# A nanobody against a mycobacterial STAS domain

The starting design was a 120-residue nanobody, modelled with all three of its CDR loops against a STAS domain-containing protein from Mycobacteriaceae. All structures and binding effects described here are computed predictions, and they may be mistaken.

Target sequence: MTTPLTVQTRREEDTVVLEAVGEIDASNVSRFAEALDTATSQATDKLVVDLSAVEYLDSAAINVLVPHAESLHIVANPLLLRAFQVSGLAALARIDEAARDGNH

Starting nanobody: EVQLVESGGGLVQAGGSLRLSCAASGFISSFNRMTWYRQAPGKEREWVAAIYSNGVIYYADSVKGRFTISRDNSKNTVYLQMNSLKPEDTAVYYCNVFKMKNVYDENDYWGQGTQVTVSS

Structure prediction before any mutation:
């Protein structure tokens, strides 16, 4: 049994957006990784990764994001921000906090 | 608890080389990121080079092409080979490791630092 995760790619005008909802852990991270690889190949500039509805991620999820970091614009659930800072992702990727009325 | 011991610092003339070592009190393959930082007098600590557990490596623009980060899992050690040293590389160099289980359980650890002084 795997942890519930929804991953979808959409286009907003000229921007490719990868949206994830739920939790990312070792049981489902390969699905997230495949979607991320595909979405980065479709983007002409930076890929938007919408993690505003992600409430949990582990070290495997960080490792999947790291190789793409300089091409990513991450919209993060506020609870993820500290982990992105201490993991070094905040130095490599553009990270914005999700809108305040989105989660809290 | 993780302990980090840096070594290899010293005084060197511009154009010279040094190799820094950071020995960890644990398997370095269990850390998500090992990073060298540096801090010059009167400046903020800055990131220099990082190696992630999946082998991905990043360098700051100011050292790219001159510095090389590497690791040896059998010795529990990460290295920073510093070539073509310049006076502006003068700083205390710190080893940092990041270990994360999940977003609610993460820690980083710092060594005490080793002084690198580059004279003209």
């Amino acid at each position: 049994m795997t942890t519930p995760l929804t991953v979808q790619t959409r286009r907003e005008e000229d921007t490719v957006v990868l949206e994830a909802v739920g939790e990312i852990d070792a049981s489902n991270v390969s699905r997230f990784a495949e979607a991320l690889d595909t979405a980065t190949s479709q983007a002409t500039d930076k890929l938007v990764v919408d993690l505003s509805a992600v409430e949990y991620l582990d070290s495997a999820a960080i490792n999947v994001l790291v190789p793409h970091a300089e091409s990513l614009h991450i919209v993060a659930n506020p609870l993820l921000l500290r982990a992105f800072q201490v993991s070094g992702l905040a130095a490599l990727a553009r990270i914005d906090e999700a809108a305040r009325d989105g989660n809290h | 608890e993780v302990q980090l011991v840096e070594s290899g610092g010293g005084l060197v003339q511009a154009g010279g080389s040094l190799r820094l070592s950071c020995a960890a009190s644990g398997f370095i393959s269990s850390f998500n990121r090992m990073t060298w930082y540096r801090q010059a007098p009167g400046k903020e600590r800055e990131w220099v080079a990082a190696i992630y557990s999946n082998g991905v490596i990043y360098y700051a623009d100011s050292v790219k092409g001159r510095f090389t980060i590497s690791r040896d899992n059998s010795k529990n050690t990460v290295y920073l080979q510093m070539n073509s040293l310049k006076p502006e590389d003068t700083a205390v160099y710190y080893c940092n490791v990041f270990k994360m289980k999940n977003v609610y359980d993460e820690n980083d650890y710092w060594g005490q630092g080793t002084q690198v002084t580059v004279s003209s």

Residues are numbered sequentially along each chain, without an antibody numbering scheme. The nanobody's CDR2 lay along the target helix carrying Asn63, Val66 and Pro67, while CDR1 reached target Val86 and Ser87. CDR3 ran between the target's Glu55–Ser59 stretch and its Leu80–Ser87 helix. Each candidate was made from the best design at that point, the parent sequence, and compared with it.

## Y52N/N54V/F98Y

Y52N/N54V/F98Y brought a large predicted loss, and the nanobody could no longer be placed reliably. In the parent, binder Tyr52 had rested on target Val66 and hydrogen-bonded to the Ser87 backbone. Binder Asn54 had bonded to the backbone of target Asn63, and binder Phe98 had covered target Val86 and Ser87. No single change could be blamed.

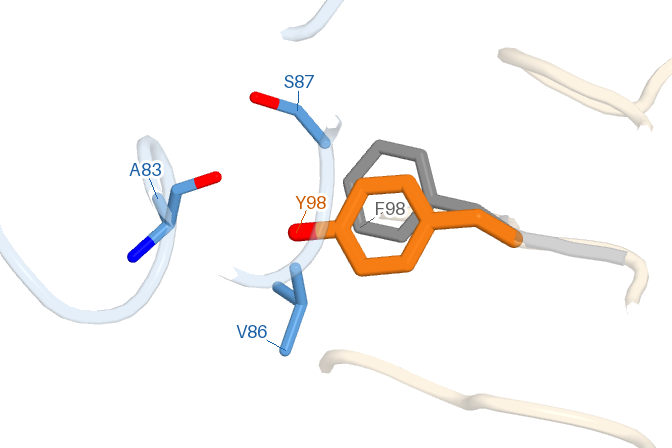
F98Y overlaid on the parent's pose near target Ala83, Val86 and Ser87, with the old side chain gray, the new one orange and target residues blue. Each close-up shows one of several predicted models, with close polar atoms joined by dashes; the description keeps to bonds found in a majority of the models.

## Y58H

Y58H in CDR2 gave a predicted loss. Tyrosine had hydrogen-bonded to the backbone of target Val66 and lain against Glu70 and Leu92. Histidine kept only the Leu92 contact, perhaps because its shorter reach fell short in this setting.

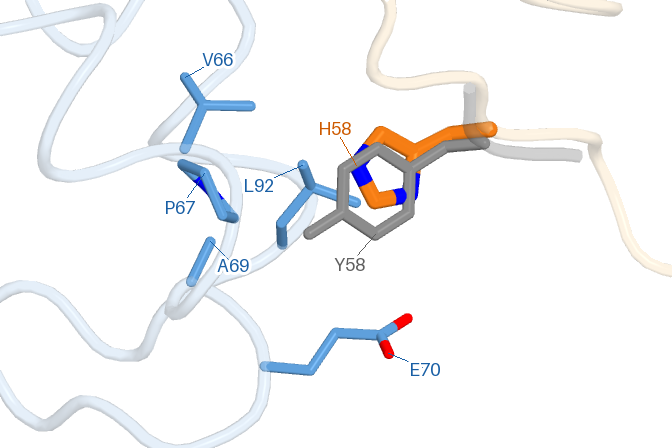
Y58H beside target Val66, Glu70 and Leu92.

## N54S

A large predicted loss followed N54S, and the binding mode became uncertain. The CDR2 asparagine had leaned on target Asn63 and bonded to its backbone. Serine is also polar, but may have been too short to replace the amide.

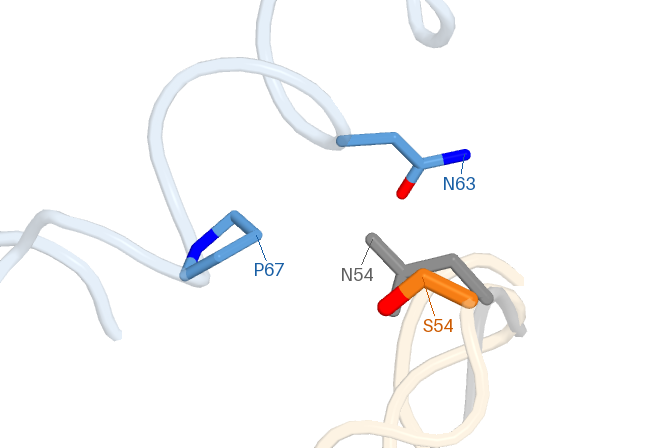
N54S overlaid on the parent's pose near target Asn63 and Pro67.

## F98D

F98D produced a large predicted loss, with no dependable model of the complex. The CDR3 phenylalanine had covered target Val86 and Ser87. Aspartate removed that nonpolar surface and probably introduced a charge that was costly to bury.

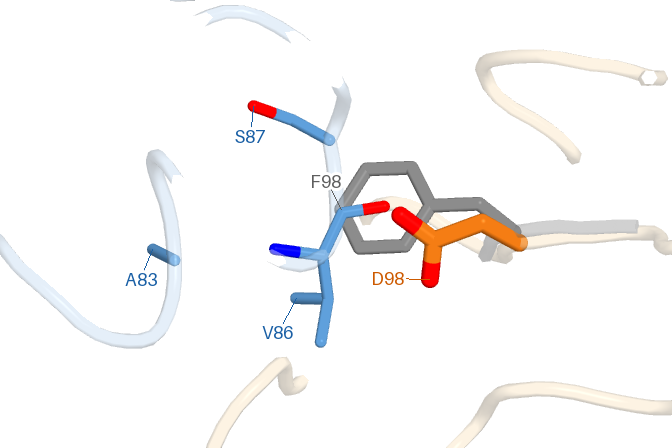
F98D overlaid on the parent's pose near target Ala83, Val86 and Ser87.

## M100V

With M100V the predicted loss was large, and the pose was left in doubt. This CDR3 methionine had stretched across target Asp58, Ser59, Ile62 and Ala83. Short, branched valine probably could not follow the path of its flexible chain.

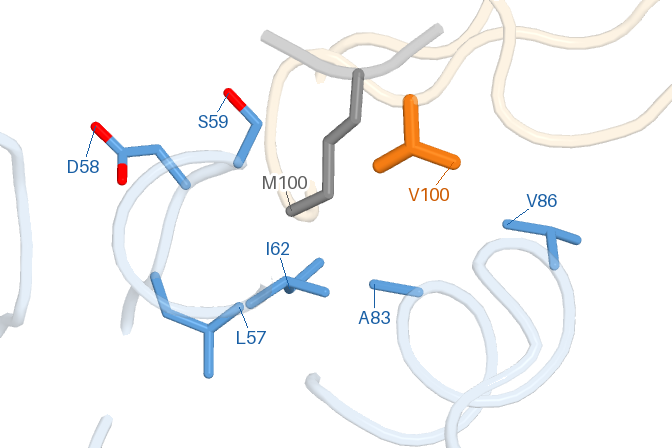
M100V among target Asp58, Ser59, Ile62 and Ala83.

## N32K

N32K in CDR1 resulted in a large predicted loss and an unreliable placement. Asparagine had only grazed target Ser59 and Asn63, so lost contacts explained little. Lysine's length or positive charge may have been unwelcome there.

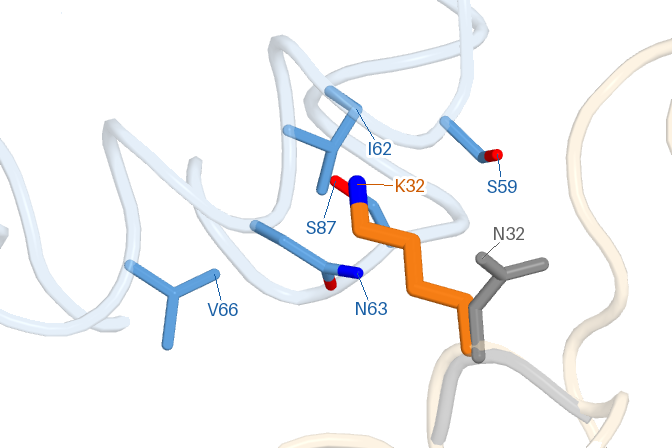
N32K overlaid on the parent's pose near target Ser59 and Asn63.

## Y58F

The candidate Y58F showed a large predicted loss. Phenylalanine still lay against target Val66, Glu70 and Leu92, but without a hydroxyl it could not bond to the Val66 backbone. A backbone hydrogen bond between binder Lys101 and target Ser59 also disappeared. The result suggested that a polar group on this ring mattered, although the contacts did not show why phenylalanine fared worse than histidine.

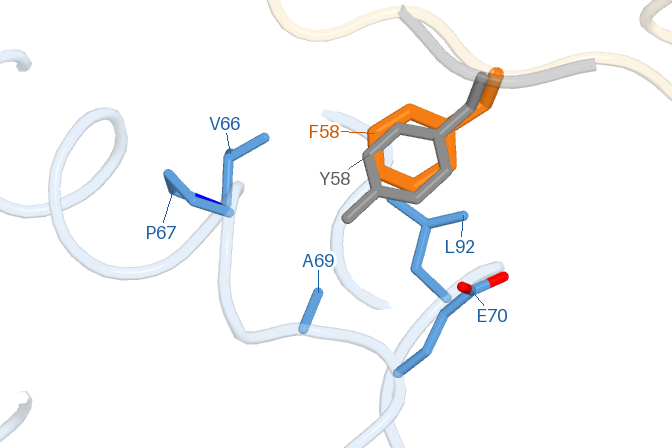
Y58F beside target Val66, Glu70 and Leu92.

## R33Y/Y52R/Y104I

R33Y/Y52R/Y104I led to a large predicted loss, and no trustworthy pose emerged. Binder Arg33, Tyr52 and Tyr104 had hydrogen-bonded to the target backbone at Val86, Ser87 and Glu55, respectively. Changes across all three loops put these bonds at risk together, so their effects could not be separated.

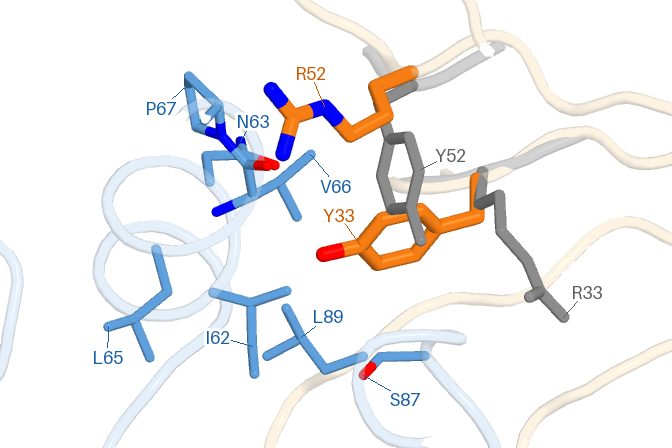
R33Y and Y52R overlaid on the parent's pose near target Ile62, Val66 and Ser87.

## N32D

N32D delivered a predicted gain and became the parent sequence. Aspartate merely brushed target Ser59, and hydrogen bonds from binder Ser53 to target Asn63 and from binder Lys101 to target Ser59 were lost. The contacts therefore did not explain the gain. Taken with the lysine result, it suggested that this position preferred a short or negative side chain.

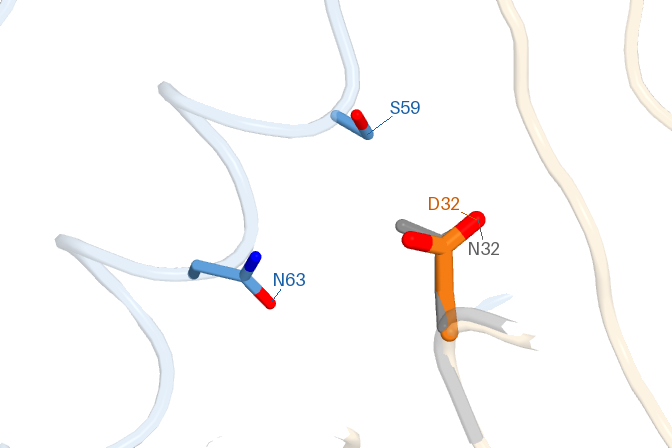
N32D near target Ser59 and Asn63.

## M34L/Y58H/E106F

Together, M34L/Y58H/E106F gave a predicted gain, and all three changes were carried forward. Binder residue 34 made no lasting target contact in either form, and His58 again kept only target Leu92. In CDR3, Phe106 gave up glutamate's salt bridge to target Arg82 but lay across Arg82, Ala83 and Val86. Binder Ser53 also recovered its bond to target Asn63.

An aromatic ring plausibly suited the nonpolar faces of those helix residues, but no candidate isolated E106F. Y58H, a predicted loss on its own earlier, may have been offset by the other changes or better suited to the new background.

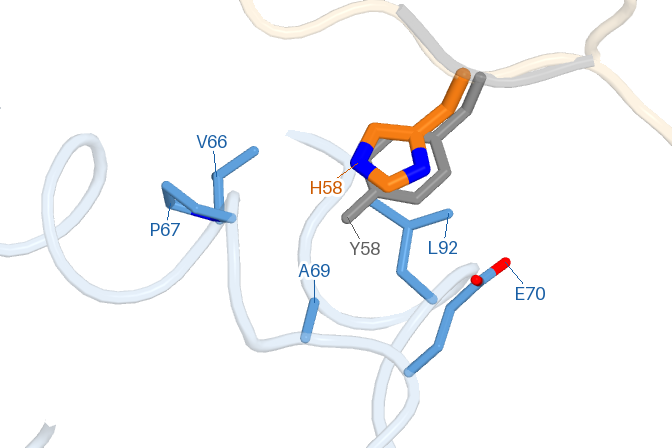
The Y58H change of this candidate beside target Val66, Glu70 and Leu92.

## Y52R

On its own, Y52R gave a predicted loss. Arginine preserved tyrosine's contact with target Val66 and its bond to the Ser87 backbone. However, binder Ser53 and Asn54 lost their hydrogen bonds to target Asn63, and binder Arg33 lost one to Ser87 while gaining contact with target Gly88. The flexible, charged side chain may have unsettled its neighbours.

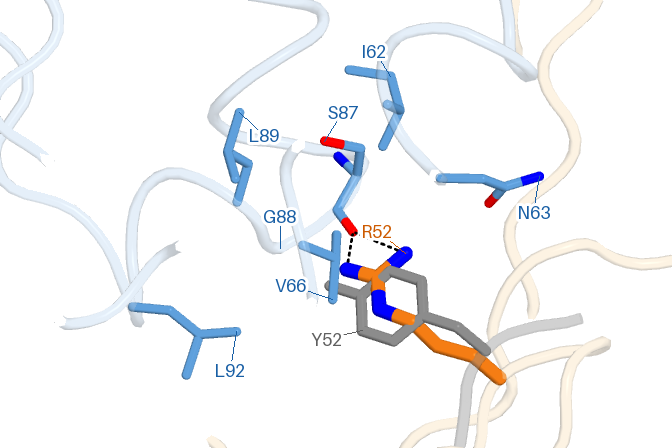
Y52R near target Asn63, Val66 and Ser87.

## K101M

K101M left predicted binding essentially unchanged and was not retained. Lysine and methionine alike only skimmed target Asp58 and Ser59, while nearby binder Val103 traded target Ala83 for Leu79. This CDR3 side chain appeared to contribute little.

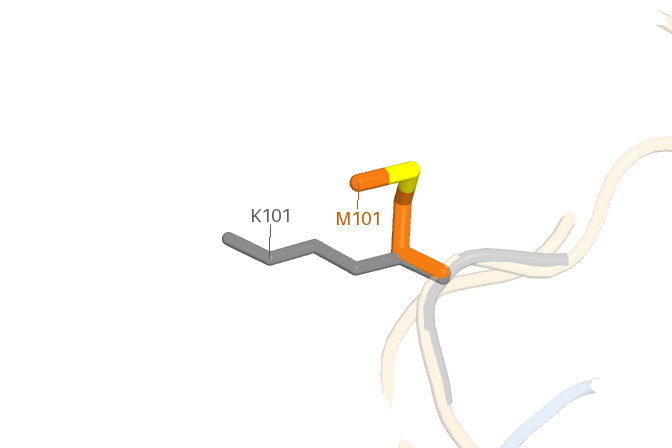
K101M, with no target residue close enough to be drawn.

## V103L

A predicted loss came with V103L. The backbone hydrogen bond to target Leu57 survived, but the side-chain contacts shifted from target Leu57, Leu80 and Ala83 to Leu79 and Leu80. Binder Tyr104 lost its bond to target Glu55, as did binder Ser53 to target Asn63. The longer leucine may have displaced CDR3.

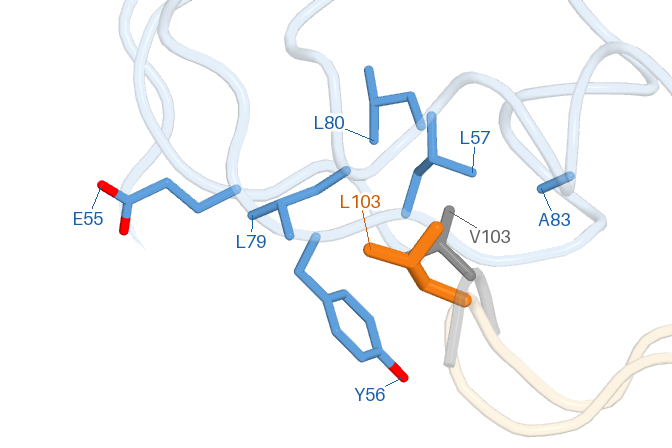
V103L among target Leu57, Leu79, Leu80 and Ala83.

## D108Y

D108Y registered a predicted loss. Tyrosine kept the contact with target Val86 and added a hydrogen bond to Arg82, while binder Met100 lost touch with target Ser59. The contacts offered no clear explanation, though removing a negative charge near target Arg82 may have been costly.

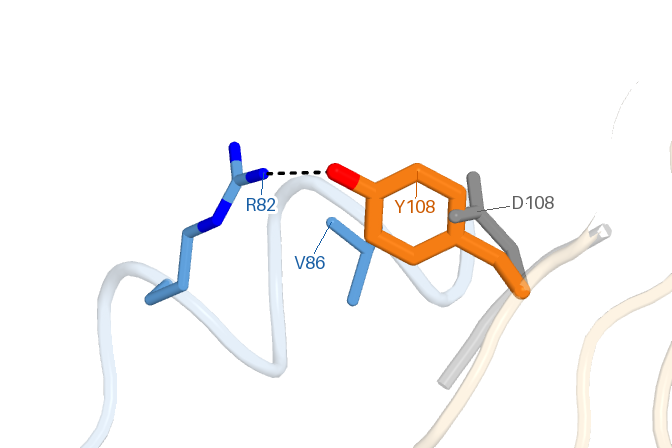
D108Y beside target Arg82 and Val86.

## Y52R/V56T/N102V

For Y52R/V56T/N102V the predicted loss was large, and the complex could not be modelled with confidence. Besides repeating Y52R, this candidate put a hydroxyl where binder Val56 had met the nonpolar target Val66 and Pro67. It also replaced binder Asn102, which had lain against target Tyr56 and Asp58. The drop exceeded that of Y52R alone, implicating one or both of the added changes.

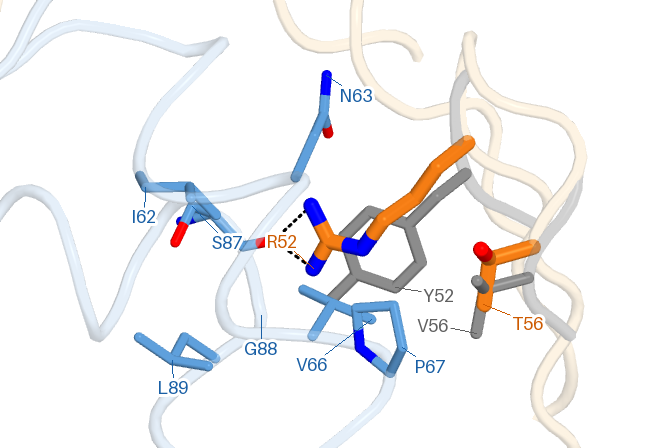
Y52R and V56T near target Val66, Pro67 and Ser87.

## R33A

R33A yielded a predicted gain and became the parent sequence. Arginine had hydrogen-bonded to the backbone of target Val86 and Ser87, whereas alanine scarcely reached Ser87. Elsewhere, a salt bridge formed between framework Lys64 of the binder and target Glu70. Binder Val103 moved from target Ala83 to Leu79, and binder Met100 left target Ile62. Removing a bulky, charged side chain may have let the nanobody settle differently, outweighing the lost bonds.

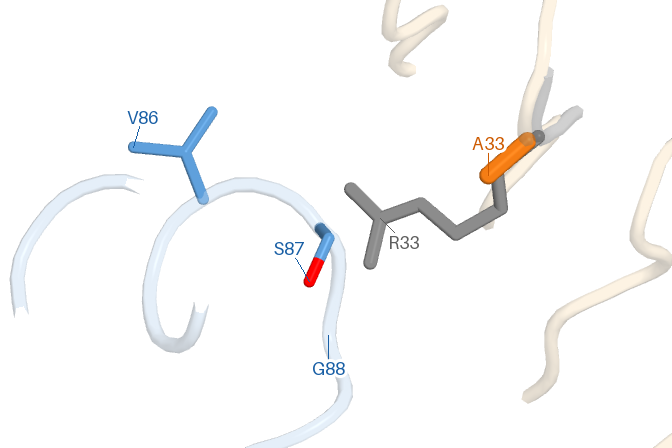
R33A near target Val86, Ser87 and Gly88.

## V103A/Y104T/F106N

V103A/Y104T/F106N came out as a predicted loss. Binder Ala103 kept the backbone bond to target Leu57 and touched Leu57 and Leu80. Binder Thr104 lost tyrosine's hold on target Glu55 and Tyr56, only grazing Leu79. Binder Asn106 hydrogen-bonded to target Arg82 but no longer covered Ala83 and Val86. Shrinking all three side chains probably surrendered too much nonpolar surface.

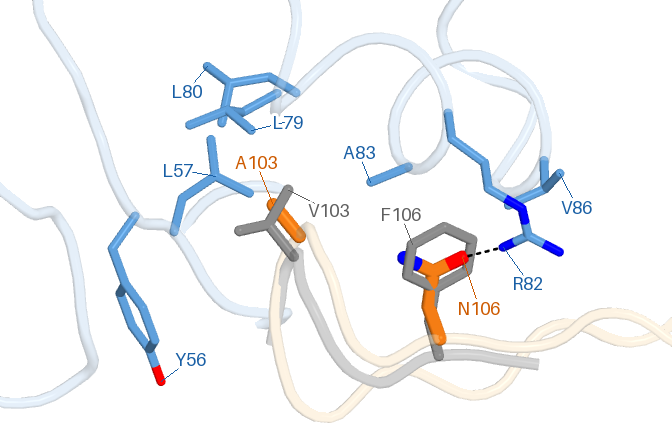
V103A and F106N near target Leu57, Leu80, Arg82 and Val86.

## M100Y

M100Y caused a large predicted loss. Tyrosine kept methionine's contacts, reached target Ile62 and hydrogen-bonded to the Leu57 backbone, and binder Lys101 regained its bond to target Ser59. Yet binder Ser53 and Asn54 both lost interactions with target Asn63. The rigid ring may have fitted locally at the expense of CDR2.

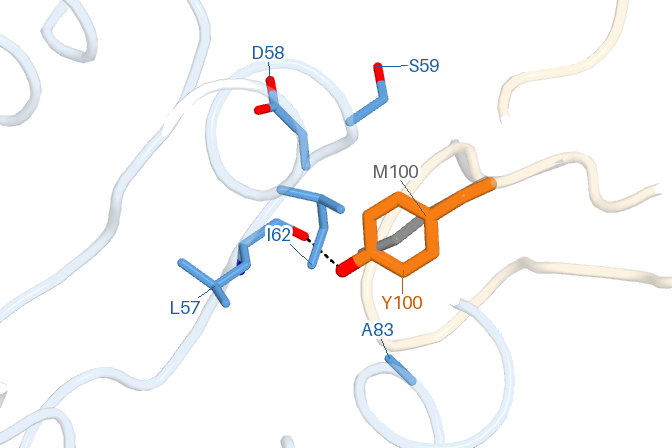
M100Y among target Leu57, Asp58, Ser59, Ile62 and Ala83.

## The final design

The best design carried N32D/R33A/M34L/Y58H/E106F and represented a large predicted gain over the start.

Final nanobody: EVQLVESGGGLVQAGGSLRLSCAASGFISSFDALTWYRQAPGKEREWVAAIYSNGVIHYADSVKGRFTISRDNSKNTVYLQMNSLKPEDTAVYYCNVFKMKNVYDFNDYWGQGTQVTVSS

Its interface was modelled with confidence. Binder His58 now bonded to the backbone of target Val66 and touched Glu70 and Leu92, as tyrosine once had. In the binder's framework, Trp47 rested on target Ala91 and Leu92, and Lys64 paired with target Glu70, although binder Asp61 placed a like charge nearby.

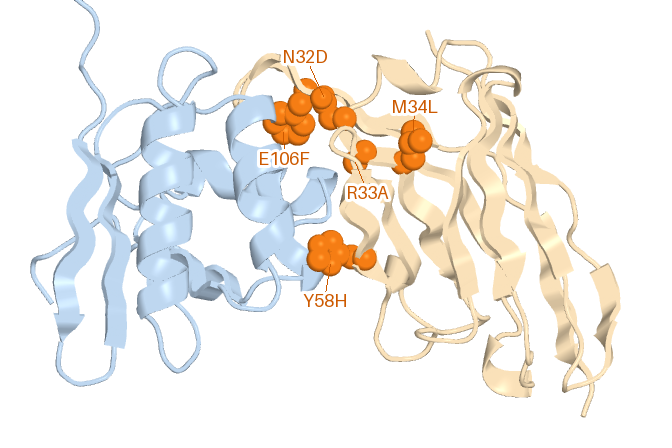
The final complex, with the target pale blue, the binder pale orange and side chains that differ from the start shown as orange spheres.

## What the target wants from a binder

Along the target's Asn63–Glu70 stretch, the predictions favored close packing combined with hydrogen bonds to the backbone. On the binder, this meant tyrosine at 52, asparagine at 54 and a ring able to hydrogen-bond at 58, with Ser53 and Val56 retained alongside.

In CDR3, they favored nonpolar side chains of matched shape: phenylalanine at 98 over target Val86, flexible methionine at 100, and compact valine at 103 near target Leu79 and Leu80. Binder Tyr104 and Phe106 added aromatic cover, although neither was tested alone. Aspartate was preferred to tyrosine at 108, while position 101 tolerated substitution. In CDR1, short side chains did best, with aspartate at 32 and alanine at 33.

The predictions argued against long, positive side chains at binder positions 32, 33 and 52, a charge at 98, and either valine or tyrosine at 100. An extra hydrogen bond did not by itself signal a predicted gain, and the fit of the loops together appeared to matter more.